Side-chain swaps in a minibinder for pyridoxamine 5'-phosphate oxidase

The target is pyridoxamine 5'-phosphate oxidase from Spirochaetales.

Target sequence: MTKSAFMQELENMLDIAKTAVLATVSADGSPAMRWMTPSVIRGRAGALYAVTSRTFAKSEHLAKNAQVQWLLQSKSLDKIITVNGKVNIIENSAMKAEVLEAIGPRLPVFWRVNPDPANLVVLETVVTEGTVFIPMRGEKDTVKFN

Starting binder: SARLERIIGELIKLVEKFKREGTIAEKAPYFLAFEGIPEEEITPERVREVGKKMDQDSLFALVVKLQ

Predicted structure:
Amino acid sequence: MTKSAFMQELENMLDIAKTAVLATVSADGSPAMRWMTPSVIRGRAGALYAVTSRTFAKSEHLAKNAQVQWLLQSKSLDKIITVNGKVNIIENSAMKAEVLEAIGPRLPVFWRVNPDPANLVVLETVVTEGTVFIPMRGEKDTVKFN
Amino acid sequence: SARLERIIGELIKLVEKFKREGTIAEKAPYFLAFEGIPEEEITPERVREVGKKMDQDSLFALVVKLQ
């Protein structure tokens, strides 16, 4: 499958599932996982975006190890997507506004929870590898981005 | 934190809505899966108590799933 086909599958899954699991590597090498609400942004191919608090982003030690994995799954488990990548922590006001504009129309509750973006950061995951798995067909497609 | 309190506030509004509408049983699997709260314990007090100890992003994902 092509890089663009993978990104389309990822966008379709996010439109349905809304949420994903983010796995990070802690300072001591231990894995850490949590649910997140990521998005893809039109015109920013090969990347996945999420907004989180500056406090939580700092505590995850992402500056020490930027390697991450995302897991997305449909409710019926008919399709499973994994994303390997490297995270950039972006505090830029213009980028935060762009990500919020991508999220807001689909998720109005996000604005009620995050009325002031001053204490938010953007996690940009630059995709290095993607996998689409269809368990009932035994089909697994892996796409390397770098 | 202010973000955590806003997330908890949204979740409590949803609990009150589900009780008013009689839909607690329909939503109970999400509270069990995310907070570990069984159906009979879905109350504003219990949801706040557990929510204060949860990761903010995961708690927000629960709010999203309940929309």

None of these binders has been made or assayed; all structures and binding effects are predictions.

The binder's F60, on helix 4, lies against target T37, V109, F110 and V113. What does F60→D do?

Prediction: Binding is far worse than for the starting design, and the mutant cannot be placed reliably. Burying a carboxylate against this largely nonpolar patch is probably costly. F60 stays.

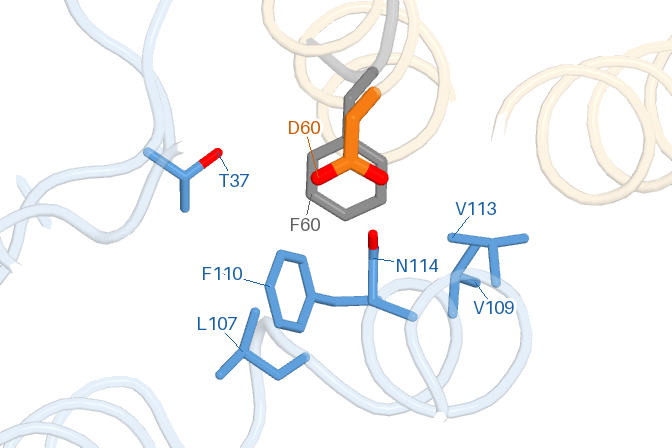
F60→D near target T37, V109, F110 and V113, with the old side chain gray, the new one orange and target residues blue. Here and below, any dashes link polar atoms that lie close in one sampled model; some don't hold up in repeat predictions, and the text doesn't count them.

On binder helix 1, E10 touches target V109 and forms a salt bridge with target R112. How does E10→D fare?

Prediction: It ranks far lower, with no dependable binding geometry, and is dropped. Aspartate keeps the charge but is one methylene shorter, so reach seems to matter.

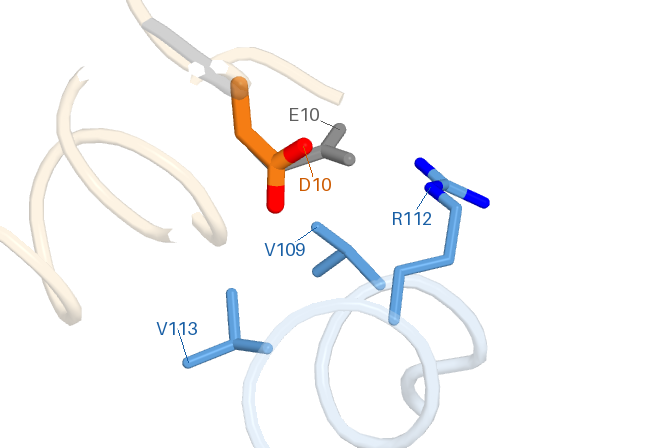
E10→D, overlaid on the working design's pose, near target V109, R112 and V113.

The binder's V64, on helix 4, nestles among target K18, T19, T37 and L107. What follows from V64→R?

Prediction: Computed affinity is much lower, and the complex is uncertain. A long, charged side chain may not fit where compact valine sits. V64 is retained.

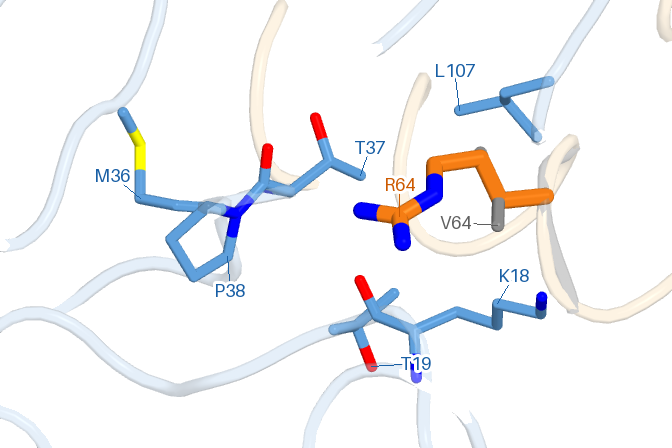
V64→R, overlaid on the working design's pose, among target K18, T19, T37 and L107.

Its binder neighbor V63 touches only target V109. What about V63→I?

Prediction: The rank is about the same, so V63 stays. Isoleucine still meets target V109, while binder E10 gains contact with target V113 and binder Q67 loses target V109. The extra carbon appears to be tolerated.

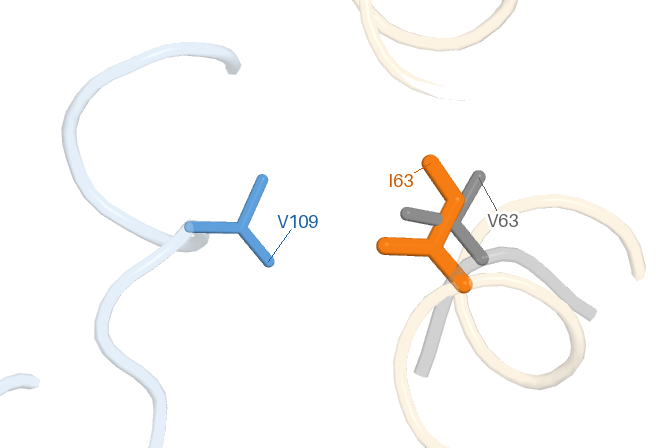
V63→I beside target V109.

D55, in a binder loop, rests against target R34. What happens with D55→W?

Prediction: The mutant is a far poorer predicted binder, with no clear placement, and is set aside. Losing a negative charge beside arginine, adding a bulky ring, or both could be responsible.

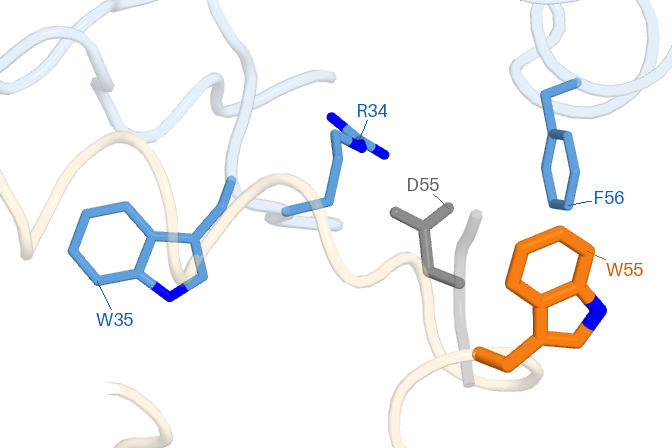
D55→W, overlaid on the working design's pose, near target R34, W35 and F56.

Binder E10 pairs with target R112, and binder A61, on helix 4, sits against target T19 and W35. How does E10→L/A61→Q compare?

Prediction: It ranks far below the working design and yields no trustworthy complex, so neither swap is kept. Leucine cannot form the salt bridge and glutamine may crowd alanine's space, but their effects cannot be separated.

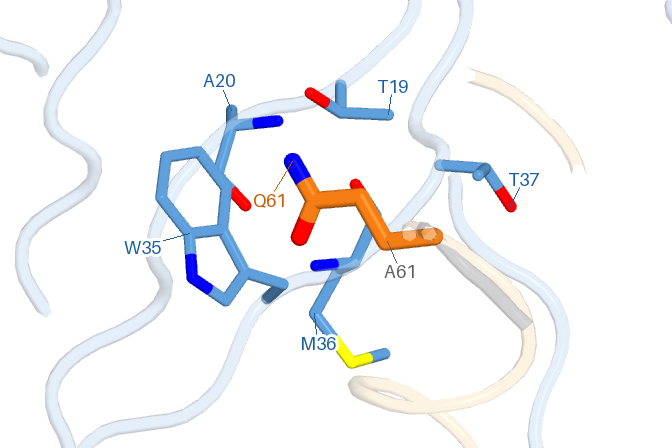
A61→Q, overlaid on the working design's pose, near target T19, W35 and T37.

R6, on binder helix 1, lies along target V113 and P115 and hydrogen-bonds to the V113 backbone. What does R6→M do?

Prediction: Modelled affinity is essentially unchanged, and R6 remains. Methionine keeps both packing contacts without the hydrogen bond, suggesting that arginine's nonpolar stem does much of the work.

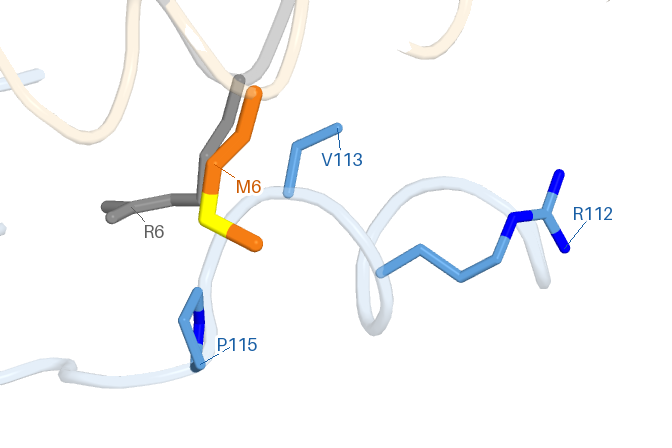
R6→M beside target R112, V113 and P115.

F34, on binder helix 2, touches target W35, while binder F60 covers target T37, V109, F110 and V113. What comes of F34→Y/F60→W?

Prediction: The pair is predicted to improve binding, and this mutant becomes the working design. Y34 keeps target W35 and adds a hydrogen bond to target T19. W60 retains target V109, F110 and V113 but leaves T37. The new hydroxyl or the larger ring might help; neither can be credited alone.

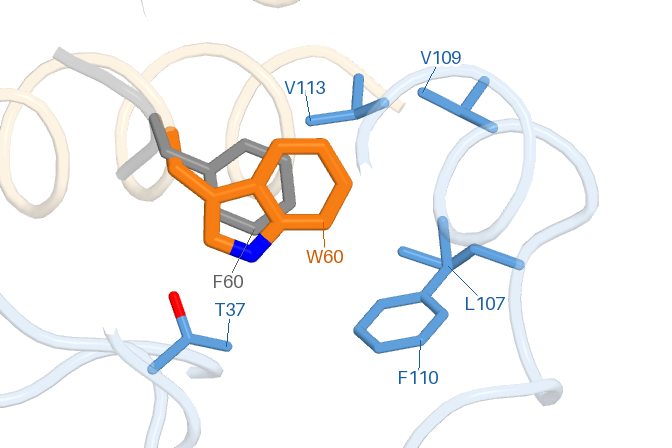
F60→W near target T37, V109, F110 and V113.

The binder's R3, on helix 1, hydrogen-bonds to target N114. How does R3→I rank?

Prediction: It ranks lower, so R3 stays. Isoleucine only grazes target V113, N114, N119 and L120. Binder V63 gains contact with target V109, apparently too little to offset the lost hydrogen bond.

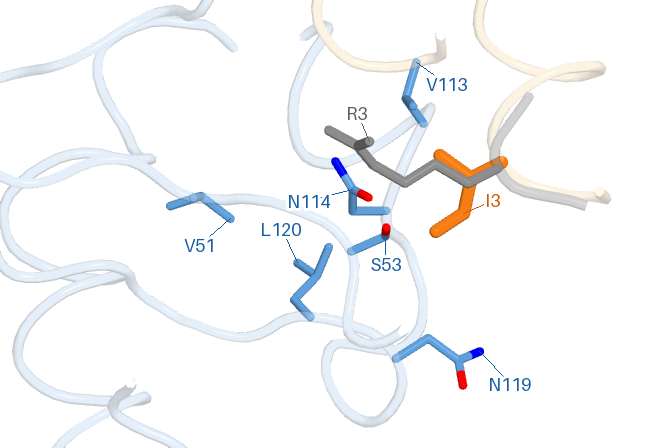
R3→I near target V113, N114, N119 and L120.

Binder W60 now lies against target V109, F110 and V113. What is the effect of W60→Y?

Prediction: Predicted affinity is higher, and Y60 joins Y34 in the working design. Tyrosine trades those contacts for packing against target T37 and a hydrogen bond to the backbone of target P108. Binder V64 and Q67 also reach that proline. A smaller ring with a polar tip may seat the end of helix 4 more snugly.

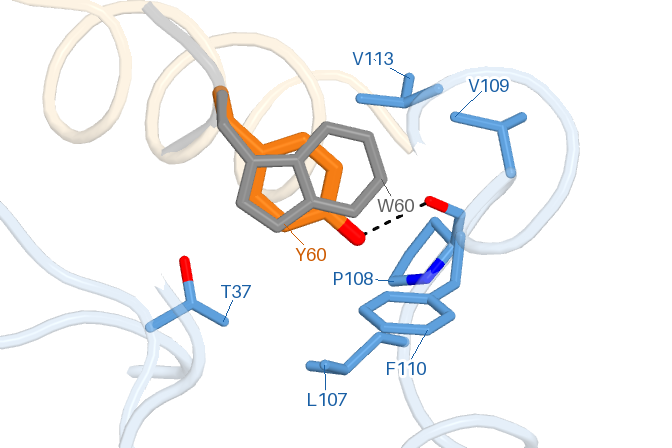
W60→Y near target T37, P108, V109, F110 and V113.

P29, on binder helix 2, has no consistent contact with the target. What does P29→E bring?

Prediction: The ranking hardly moves, and P29 is kept. Glutamate forms a salt bridge with target K75, but that pairing may only repay the cost of taking both charges partly out of water.

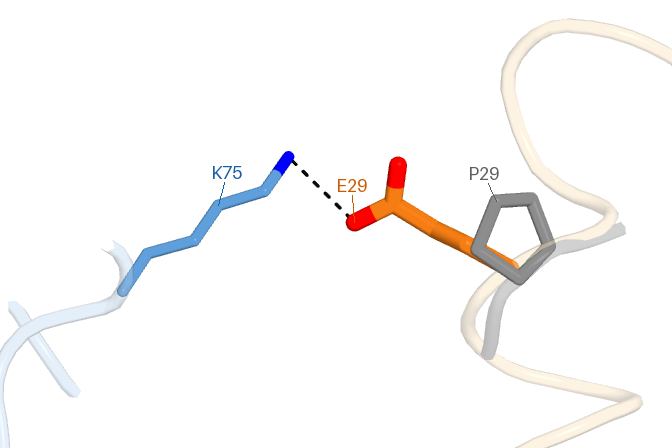
P29→E beside target K75.

K65, on binder helix 4, touches target T19 and hydrogen-bonds to the backbone of target A17. How does K65→E fare?

Prediction: The swap is predicted to impair binding and is dropped. Glutamate touches and hydrogen-bonds to target T19, but the backbone bond disappears, and binder Y34 loses its hold on target T19 and W35. The glutamate may be competing with tyrosine for the same partner.

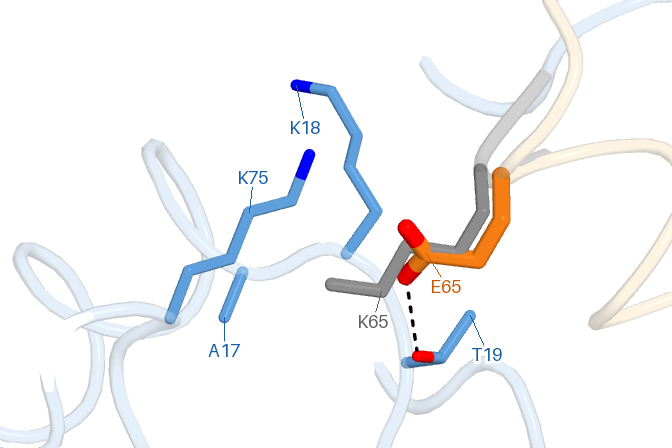
K65→E near target A17, K18, T19 and K75.

Binder R6 meets target V113 and P115, while D57, on binder helix 4, touches target M36 and hydrogen-bonds to target T52. What about R6→Y/D57→T?

Prediction: Expected affinity falls sharply, no reliable arrangement emerges, and the working design stands. Since position 6 tolerates methionine, suspicion falls on losing the aspartate, though a tyrosine ring at 6 could also be disruptive.

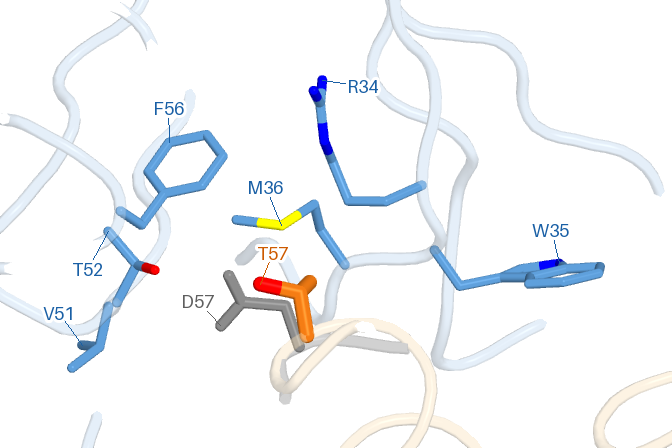
D57→T, overlaid on the working design's pose, near target R34, M36 and T52.

Binder Y60 engages target T37 and P108, and binder V64 touches both along with target K18 and T19. What does Y60→L/V64→F do?

Prediction: It is predicted to bind far worse and is discarded. L60 reaches only target V113, F64 meets target T37 and V109, and binder Q67 loses target P108. The missing backbone hydrogen bond and the added bulk at 64 are both plausible causes.

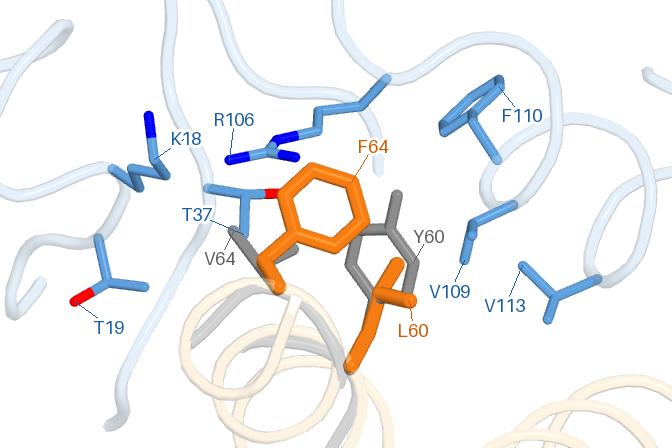
Y60→L/V64→F near target K18, T19, T37, V109 and V113.

Binder Y34 spans target T19 and W35, and binder D55 adjoins target R34. How does Y34→H/D55→R compare?

Prediction: This mutant ranks much lower and has no well-defined position on the target, so both swaps are dropped. Arginine may repel target R34, and histidine may fall short of target T19; either could dominate.

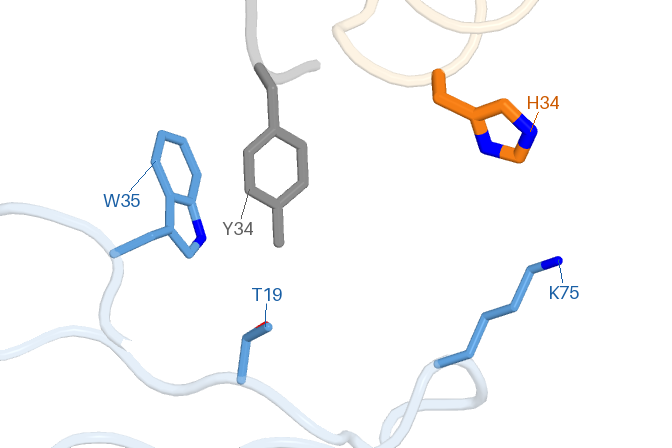
Y34→H, overlaid on the working design's pose, near target T19, W35 and K75.

I7, on binder helix 1, contacts target V113, while binder Y34 bonds to target T19 and leans on target W35. What follows from I7→F/Y34→N?

Prediction: It is a much poorer predicted binder, with uncertain docking, and is not kept. Asparagine removes the aromatic surface at 34 and phenylalanine may overfill position 7, but neither swap is tested alone.

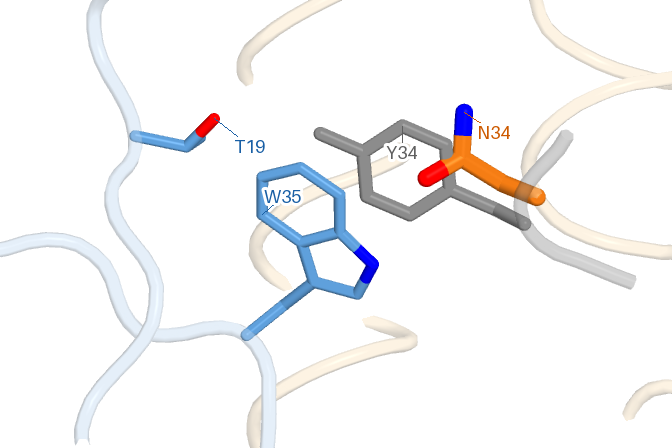
Y34→N beside target T19 and W35.

A33, on binder helix 2, just brushes target W35. What happens with A33→E?

Prediction: The mutant is predicted to bind better, and E33 enters the working design. Glutamate also makes only glancing contact with target W35, so the contacts do not explain the gain.

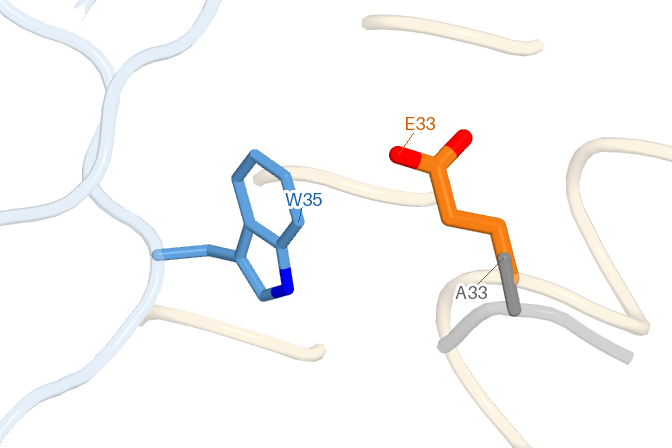
A33→E beside target W35.

S58, on binder helix 4, sits against target W35 and hydrogen-bonds to its backbone through both main chain and side chain. What does S58→W do?

Prediction: Computed affinity is far lower, so S58 stays. Tryptophan touches target R34 and W35, but the hydrogen bonds vanish. Binder Y34 loses its bond to target T19, and binder D55 and A61 lose target R34 and W35, respectively, although binder D57 gains packing against target T52. The large ring probably pries this region apart.

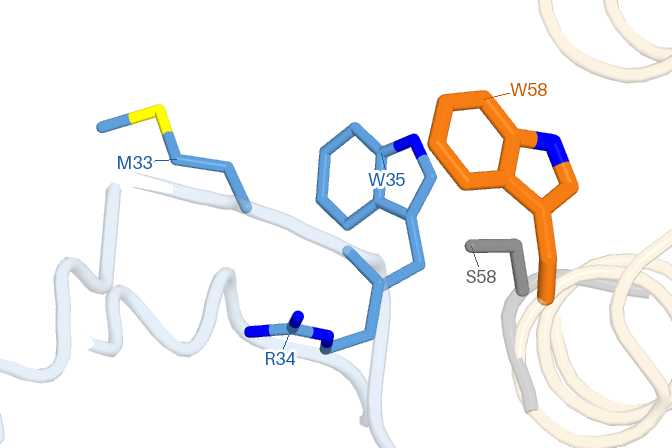
S58→W near target M33, R34 and W35.

The best design overall carries A33→E/F34→Y/F60→Y and ranks far higher than the start, with a confidently predicted interface.

Final binder: SARLERIIGELIKLVEKFKREGTIAEKAPYFLEYEGIPEEEITPERVREVGKKMDQDSLYALVVKLQ

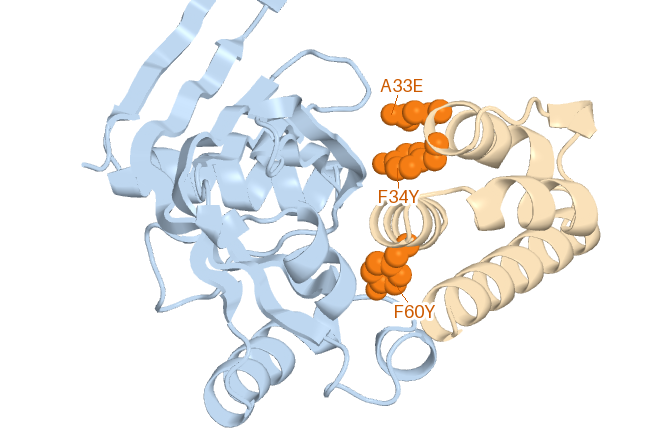
The final complex, with the target pale blue, the binder pale orange and side chains that differ from the start as orange spheres.

Against this target, the predictions favor an interface centered on binder helix 4. They prefer a small serine at 58 against the backbone of target W35, a tyrosine at 60 reaching the backbone of target P108, a compact valine at 64, and a lysine at 65 bonding to the backbone of target A17. Around that helix, they favor binder R3 for target N114, the full length of binder E10 for target R112, and binder D55 beside target R34.

The binder's I7, Y34, D57 and A61 also look worth keeping, though the evidence comes from paired swaps, and its E33 is favored for no evident structural reason. Positions 6, 29 and 63 tolerate the single swaps tried. The predictions argue against aspartate at 60, arginine at 64, tryptophan at 55 or 58, and new hydrogen bonds that displace existing ones.